Side-chain substitutions in a minibinder against a MerR family regulator

The target is a MerR family transcriptional regulator from Pseudomonadota, or possibly one domain of it: MQIGEISQRCGITVRMLRFYEAEGLLQPHRTGSGYRDYSEADLEEAKRIKQLADAGLTVEAMHDLLPCIISPKPTFHPCDRLRARLEGEVAKLDQRLADMERSRSQIVGYLADLPVDTLVPMSQD

The starting design is a minibinder of 65 residues: MSAEELYREAERLAEKYGDVEAARHLRHVWRWYARRIERGFSFLAGRAADFLRSFIAQIRRRYEQ

Computed backbone of the complex, before any changes:
């Protein structure tokens, strides 16, 4: 398939697909005319890249992780550096969850202060 | 050791201990790195070497102690 079709099917822009190729994450074949020809395997790898990018992983983390997760049976753990990287990514996600939880709590507080029947006053001290 | 030398050692160990699953995983990961290194992404050689050292250590831990 050409770059326009894979872009639509995986939800990655043409610009980002070219960027991922430049970073070595995707390696489409080239036709005799020189344009990119993406396989179904390339589409599956692009979908994995999208999932990792949406989770907030950097391209650097993907260089370590992607070859392991596309293996049929990734039963061996990567090196200690990859473990430390994944632990760092989890810590970043935990911080985002805490921030979102704080925001949710603020909104719940505003909702609790609203009158039921639109009448005022609310509670007065 | 180069990444290729580490791969040969990792492959030898997986074959020695008859670990078919480990050998299949090793070949998939190595193929991913090697194809990219061959195309000029030489910066991936260090990452491949890190994976291979971890693989060797894990297979030795599994079968040698």
């Amino acid at each position: 398939m050409q770059i326009g079709e894979i872009s639509q099917r995986c939800g990655i822009t043409v610009r980002m697909l070219r960027f991922y190729e430049a970073e070595g994450l995707l390696q489409p074949h080239r036709t005799g005319s020189g344009y990119r020809d993406y396989s179904e395997a390339d589409l599956e790898e692009a979908k994995r890249i999208k999932q990792l990018a949406d989770a907030g992983l950097t391209v650097e983390a993907m260089h370590d992780l992607l070859p392991c997760i596309i293996s049929p049976k990734p039963t061996f753990h990567p090196c200690d550096r990859l473990r430390a990287r994944l632990e760092g990514e989890v810590a970043k996600l935990d911080q985002r969850l805490a921030d979102m939880e704080r925001s949710r709590s603020q909104i719940v507080g505003y909702l609790a202060d609203l009158p039921v029947d639109t009448l005022v006053p609310m509670s007065q001290d | 050791m180069s990444a290729e030398e580490l791969y040969r050692e990792a492959e030898r160990l997986a074959e020695k201990y008859g670990d078919v699953e480990a050998a299949r995983h090793l070949r998939h990961v190595w193929r991913w790195y090697a194809r990219r290194i061959e195309r000029g992404f030489s910066f991936l050689a260090g990452r491949a070497a890190d994976f291979l050292r971890s693989f060797i250590a894990q297979i030795r831990r599994r079968y040698e102690q």

The site on the target combines nonpolar residues such as Leu25, Pro67 and Cys68, acidic residues such as Glu45, Glu60 and Asp64, and a proline-rich loop from Ser71 to Cys79. The binder meets it mainly with its second and third helices. All structures and effects on binding described here are a prediction model's plausible estimates, not measurements. Each round alters the reference, meaning the best design so far, and only an improvement is carried forward.

In round 1, the binder bearing Trp32Leu and Arg36Tyr is predicted to engage the target far less tightly than the starting design does. In the reference, Trp32 lies against target Leu25, Leu66, Pro67 and Ile70 and hydrogen-bonds to Glu45. Binder Arg36 forms a salt bridge with that same glutamate and hydrogen-bonds to the target backbone at Gly24 and Leu25. The variant cannot be placed reliably on the target, and either substitution could be responsible.

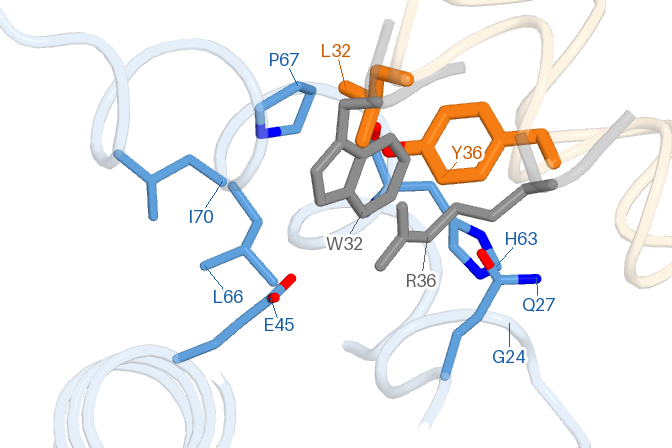
Trp32Leu and Arg36Tyr laid onto the reference pose, with old side chains in gray, new ones in orange, and target residues including Gly24, Glu45 and Pro67 in blue. Here and below, any dashes link polar atoms that lie close in one sampled model; a bond that most other predictions lack is treated as absent in the text.

In round 2, predicted binding under His25Phe is preserved. The histidine hydrogen-bonds to target Ser71 and touches Pro74 and Phe76, whereas the phenylalanine rests against Cys68, Ser71 and Pro74. New packing may offset the lost hydrogen bond, but with no net gain the binder keeps His25.

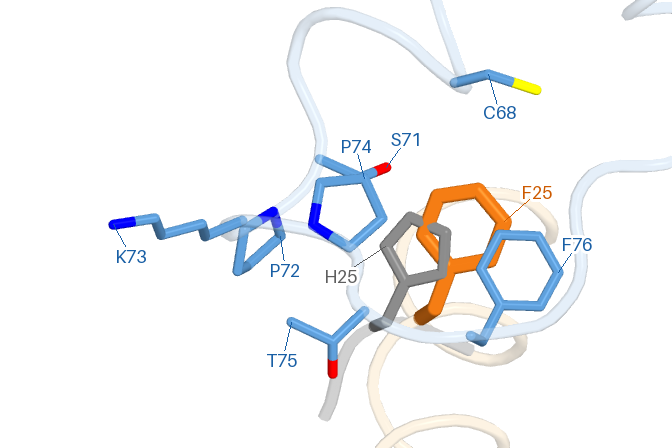
His25Phe beside target Cys68, Ser71, Pro74 and Phe76.

In round 3, Trp32Val with Phe41Gln is expected to make a much looser binder than the reference. Valine has neither the broad ring nor the hydrogen-bond donor of tryptophan, and glutamine replaces a ring that covers target Ala22, Glu23 and Gly24. No dependable bound arrangement emerges, and the two effects cannot be separated.

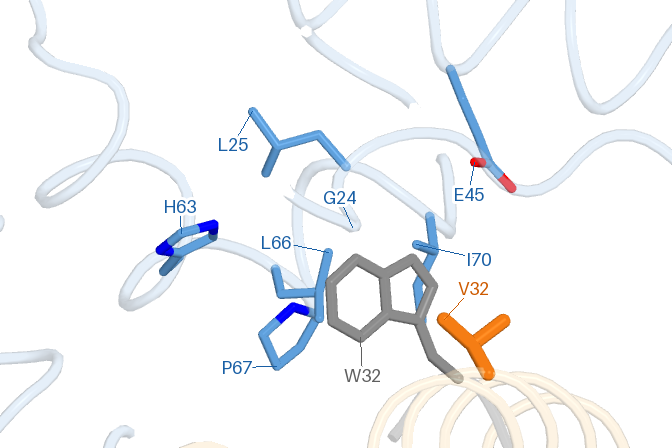
Trp32Val among target Leu25, Glu45, Leu66, Pro67 and Ile70.

In round 4, the binder bearing Asp50Gly is modelled to engage the target about as tightly as the reference does. The aspartate forms a salt bridge with target Arg81, which glycine scarcely reaches. This ion pair apparently contributes little, as is common where water competes for the charges. The reference is unchanged.

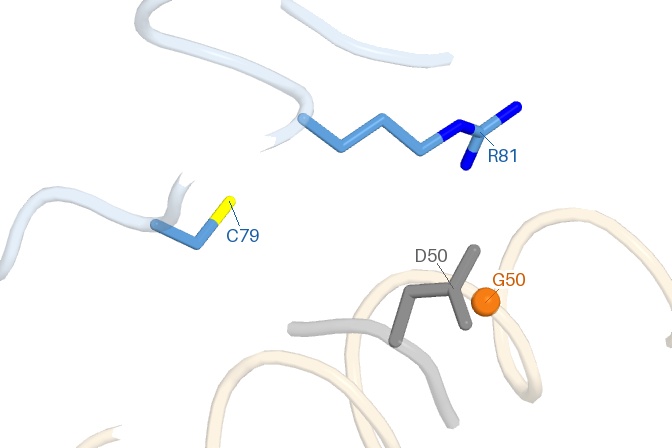
Asp50Gly near target Cys79 and Arg81.

In round 5, computed binding under His25Phe and Val29Pro is severely impaired. Binder Val29 normally sits against target Pro67 and Cys68, but the variant has no trustworthy placement. Since His25Phe alone is tolerated, suspicion falls on the proline, which lacks a backbone amide hydrogen and may distort the second helix.

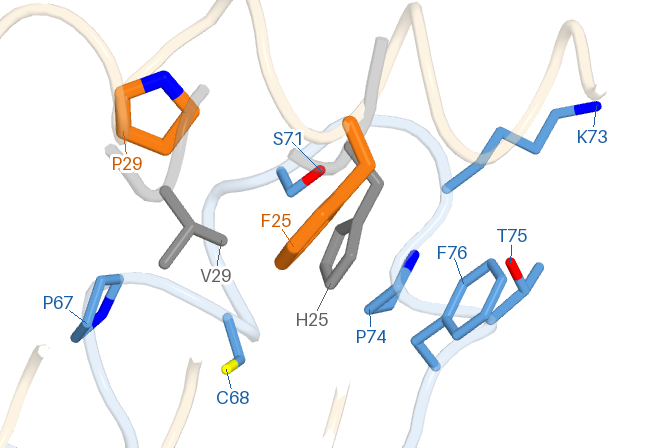
His25Phe and Val29Pro laid onto the reference pose, near target Pro67, Cys68, Ser71 and Pro74.

In round 6, Arg36Lys is predicted to make a looser binder. Lysine retains the hydrogen bond to the backbone of target Gly24 and adds one to Gln27, but loses the Leu25 backbone bond and the Glu45 salt bridge. Positive charge alone seems insufficient: arginine's branched guanidinium group can serve backbone and carboxylate together more readily than a single amino group can.

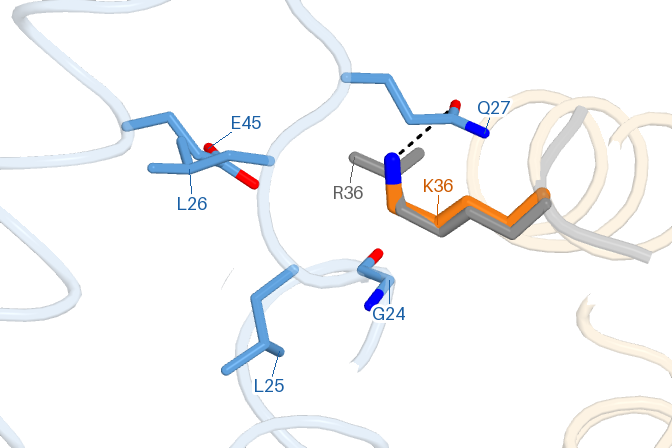
Arg36Lys with target Gly24, Leu25, Gln27 and Glu45.

In round 7, the binder bearing Arg47Lys and Asp50His is expected to hold the target about as tightly as the reference does. Like the arginine, Lys47 pairs with target Glu60 and Asp64 and touches His63, though it lacks the Glu60 backbone bond and the close approach to positively charged Arg85. Binder His50 leans on target Arg81 in place of the salt bridge. Neither substitution is kept.

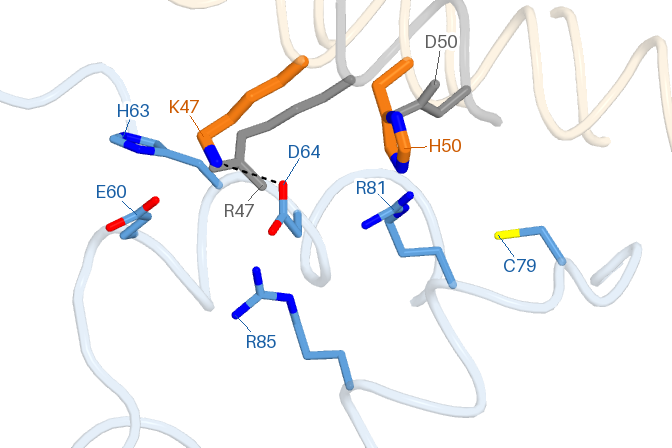
Arg47Lys and Asp50His facing target Glu60, His63, Asp64, Arg81 and Arg85.

In round 8, predicted binding under Arg47Tyr is improved. Tyrosine gives up the salt bridges to target Glu60 and Asp64, lies against His63 and Asp64, and removes a positive charge from beside Arg85. Relief of repulsion may help, but lysine also avoids Arg85 in round 7 without a gain, so the fit of the ring is a plausible contributor. This variant becomes the reference.

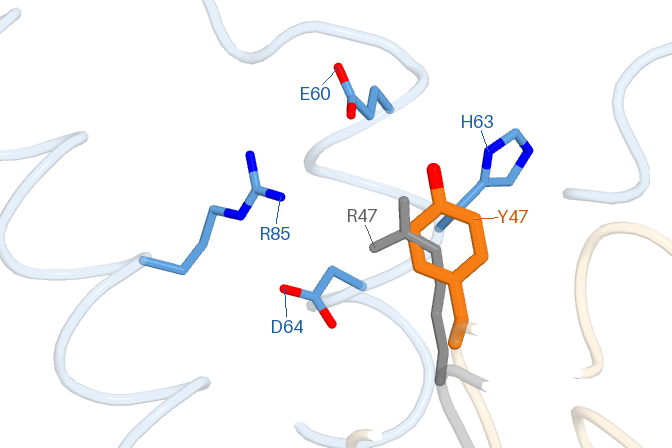
Arg47Tyr with target Glu60, His63, Asp64 and Arg85.

In round 9, Asp19Lys with Gln58Phe leaves the modelled binding neither tighter nor looser. Binder Asp19 only grazes target His77, and Lys19 finds no lasting partner. Binder Gln58 hydrogen-bonds to the backbone of target Pro78 and touches Cys79, while phenylalanine lies against His77 and Pro78. The exchange appears roughly even, and the reference stands.

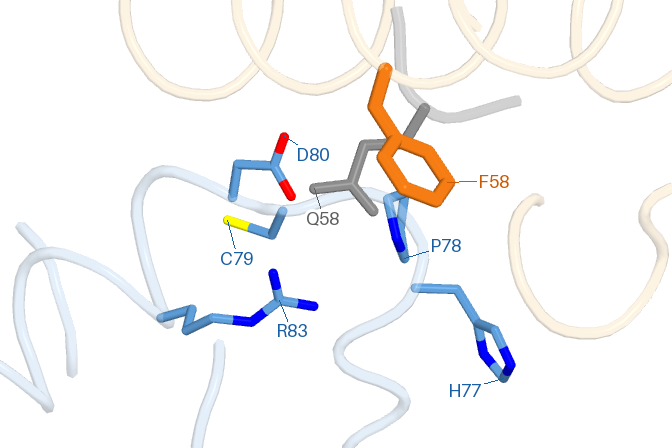
Gln58Phe beside target His77, Pro78, Cys79 and Asp80.

In round 10, the binder bearing Glu21Lys and Leu44Ala is predicted to engage the target more tightly than the reference does. Where Glu21 merely brushes target Thr75, Lys21 settles against Pro74. Nearby, binder Asp19 gains a hydrogen bond to target Thr75, binder Arg24 meets target Pro72, and binder His25 shifts its hydrogen bond from target Ser71 to the Pro72 backbone. Alanine at binder position 44 loses the leucine's contact with target His63. A better fit along the target loop could explain the gain, although this round isolates neither substitution. Both join Tyr47 in the new reference.

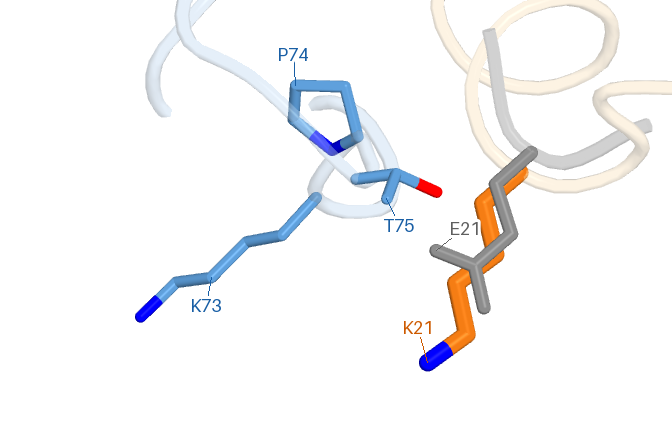
Glu21Lys near target Lys73, Pro74 and Thr75.

In round 11, computed binding under Arg36Ser is greatly impaired. Serine hydrogen-bonds to target Gln27 but makes none of the arginine's links to Gly24, Leu25 and Glu45, presumably because it is too short. As with lysine, a bond to Gln27 seems a poor replacement.

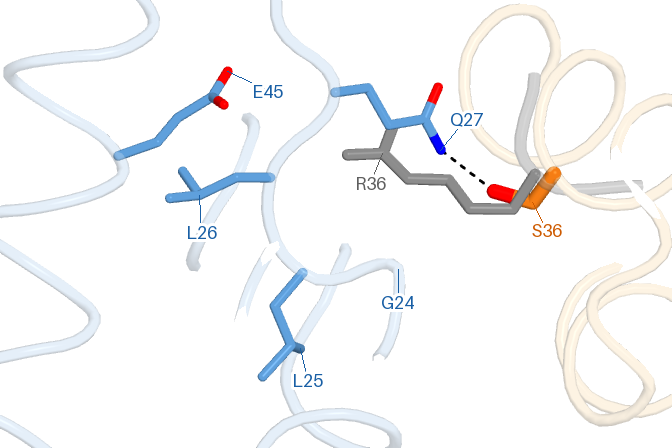
Arg36Ser with target Gly24, Leu25, Gln27 and Glu45.

In round 12, His25Phe with Phe55Ala is expected to make a looser binder than the reference. Phe25 spreads along the target loop but loses the histidine's bond to the Pro72 backbone. Binder Phe55 contacts target Phe76 and Pro78 and shares a main-chain hydrogen bond with the latter, whereas alanine retains only the Phe76 contact. Loss of this ring is the likelier cause given round 2, though His25Phe may behave differently in the present reference.

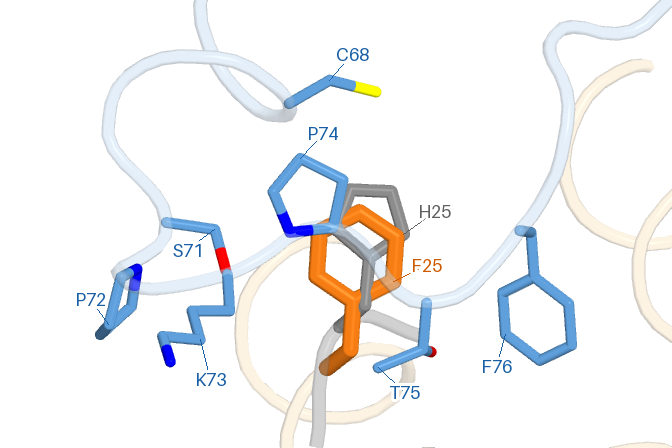
His25Phe alongside target Cys68 and the loop from Ser71 to Phe76.

In round 13, the binder bearing Phe43Tyr is modelled to engage the target far less tightly than the reference does. Phenylalanine touches target Gly24 and His63; tyrosine keeps the His63 contact and hydrogen-bonds to the Gly24 backbone. These contacts do not explain so large a loss, and they show that an added hydrogen bond is no guarantee of improvement.

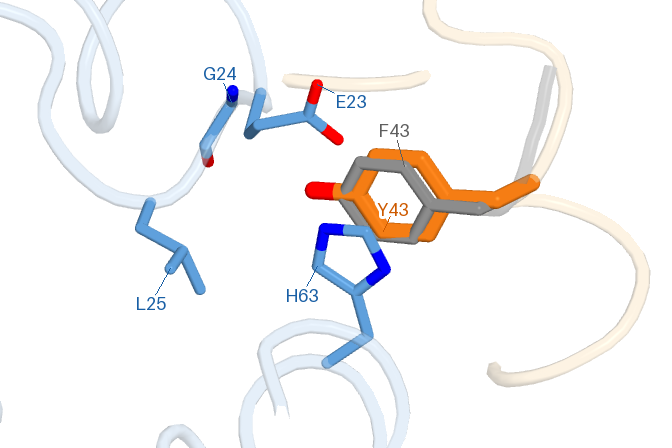
Phe43Tyr with target Glu23, Gly24, Leu25 and His63.

In round 14, predicted binding under Arg36Pro is severely impaired. The variant has no reliable position on the target. Proline cannot reproduce the arginine's bonds to target Gly24, Leu25 and Glu45, and it may also disturb the binder's helix.

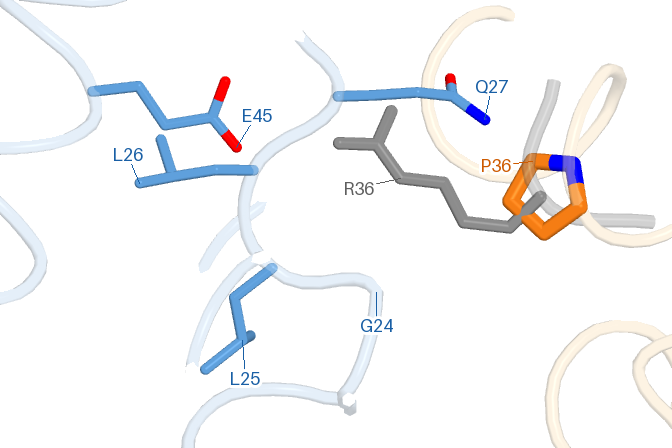
Arg36Pro laid onto the reference pose, near target Gly24, Leu25, Gln27 and Glu45.

In round 15, Trp32Ile is expected to make a far looser binder. In the reference, the tryptophan rests on target Leu25 and Pro67 while hydrogen-bonding to Glu45; with isoleucine, no convincing complex is obtained. Unlike rounds 1 and 3, this round isolates the position. Hydrophobicity alone appears inadequate, and the indole's size, its donor nitrogen or both probably matter.

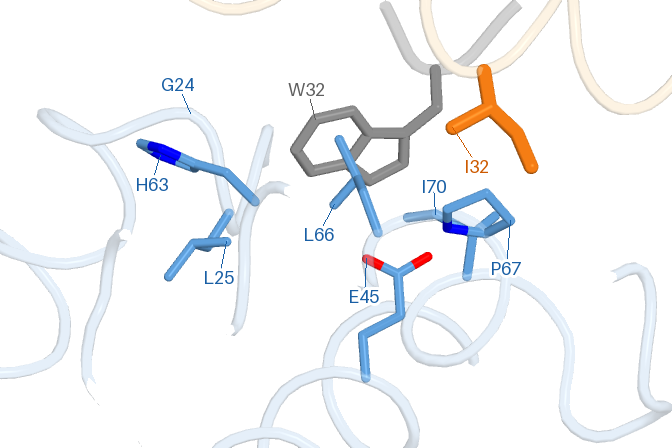
Trp32Ile among target Leu25, Glu45, Leu66 and Pro67.

In round 16, the binder bearing Lys21Glu is predicted to engage the target less tightly than the reference does. Glutamate leaves target Pro74 and only skims Lys73, and the hydrogen bonds from binder Asp19 and Phe55 to the target loop disappear. Because the binder still carries Ala44, this reversal indicates that Lys21 contributes in its own right, perhaps by steadying the fit against the loop.

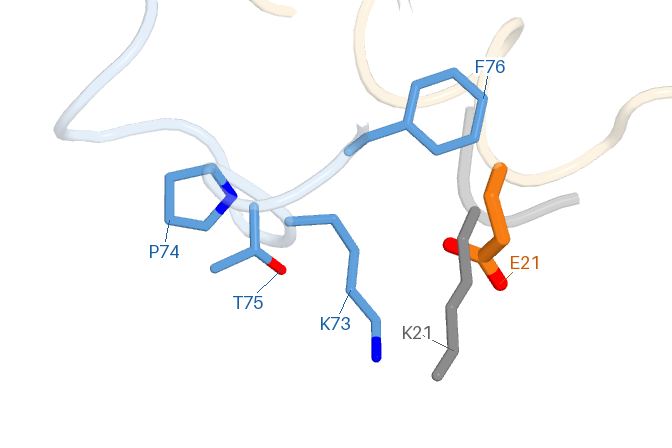
Lys21Glu near target Lys73, Pro74, Thr75 and Phe76.

In round 17, computed binding under Val29Ile and Tyr33Lys is greatly impaired. Both original residues touch target Pro67, and the tyrosine also hydrogen-bonds to the target backbone at His63 and Asp64. The variant's placement is too uncertain for its contacts to be read. Crowding by isoleucine, loss of the phenolic ring, or both could be responsible.

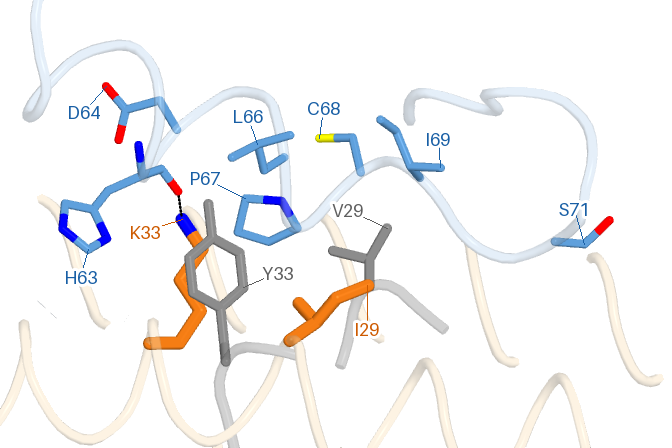
Val29Ile and Tyr33Lys with target His63, Asp64, Pro67 and Cys68.

In round 18, Tyr47Glu with Phe55Met is predicted to make a much looser binder than the reference. Glu47 gains a salt bridge to target Arg81, but abandons the tyrosine's packing and brings negative charge close to target Asp64. Binder Met55 touches target His77 instead of Phe76 and Pro78. Repulsion and lost aromatic packing are both plausible causes, and their shares cannot be assigned.

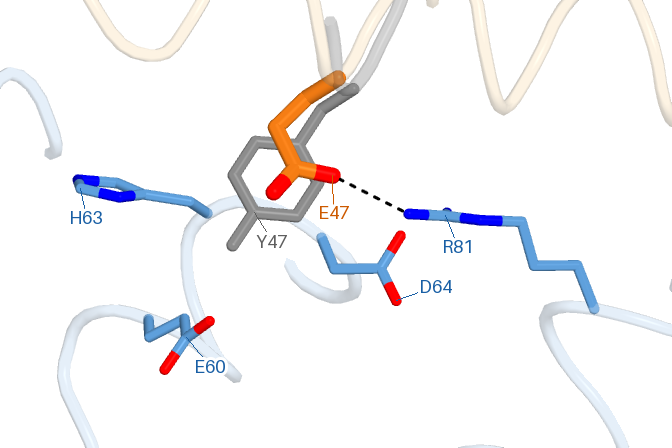
Tyr47Glu with target Glu60, His63, Asp64 and Arg81.

The best design overall is the one from round 10, which carries Glu21Lys, Leu44Ala and Arg47Tyr. Its interface is modelled with confidence, and its predicted binding is far better than that of the starting design.

Its sequence is: MSAEELYREAERLAEKYGDVKAARHLRHVWRWYARRIERGFSFAAGYAADFLRSFIAQIRRRYEQ

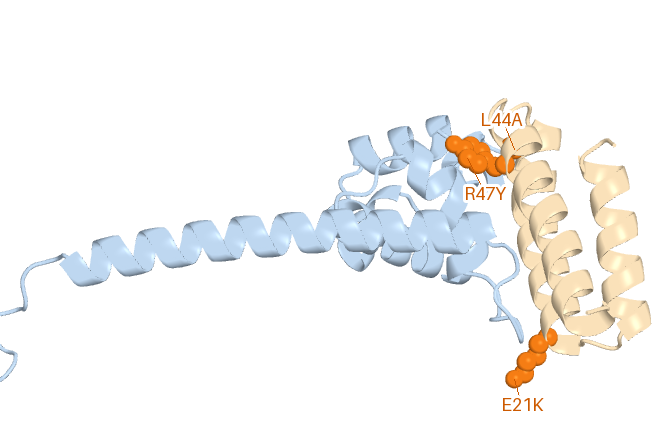
The final complex, with the target in pale blue, the binder in pale orange, and the side chains changed by Glu21Lys, Leu44Ala and Arg47Tyr as orange spheres.

The predictions favor a binder built around Trp32 and Arg36. Position 32 calls for a large ring that covers target Leu25 and Pro67 and donates a hydrogen bond to Glu45, and position 36 for a guanidinium group that links Glu45 to the target backbone at Gly24 and Leu25. They also favor phenylalanine at binder position 43, an uncharged aromatic side chain at 47 against target His63 and Asp64, and lysine at 21 against target Pro74. Binder Val29, Tyr33 and Phe55 appear worth keeping, though that evidence comes from paired substitutions. Binder positions 19, 25, 50 and 58 tolerate change in at least one setting, and position 44 can do without its leucine.

The predictions argue against small aliphatic residues at binder position 32, shorter replacements for Arg36, a hydroxyl on Phe43, proline within the second helix, and glutamate at 21 or, less certainly, at 47. On the whole they favor well-fitted rings and a few precisely placed polar groups over simply adding salt bridges or hydrogen bonds.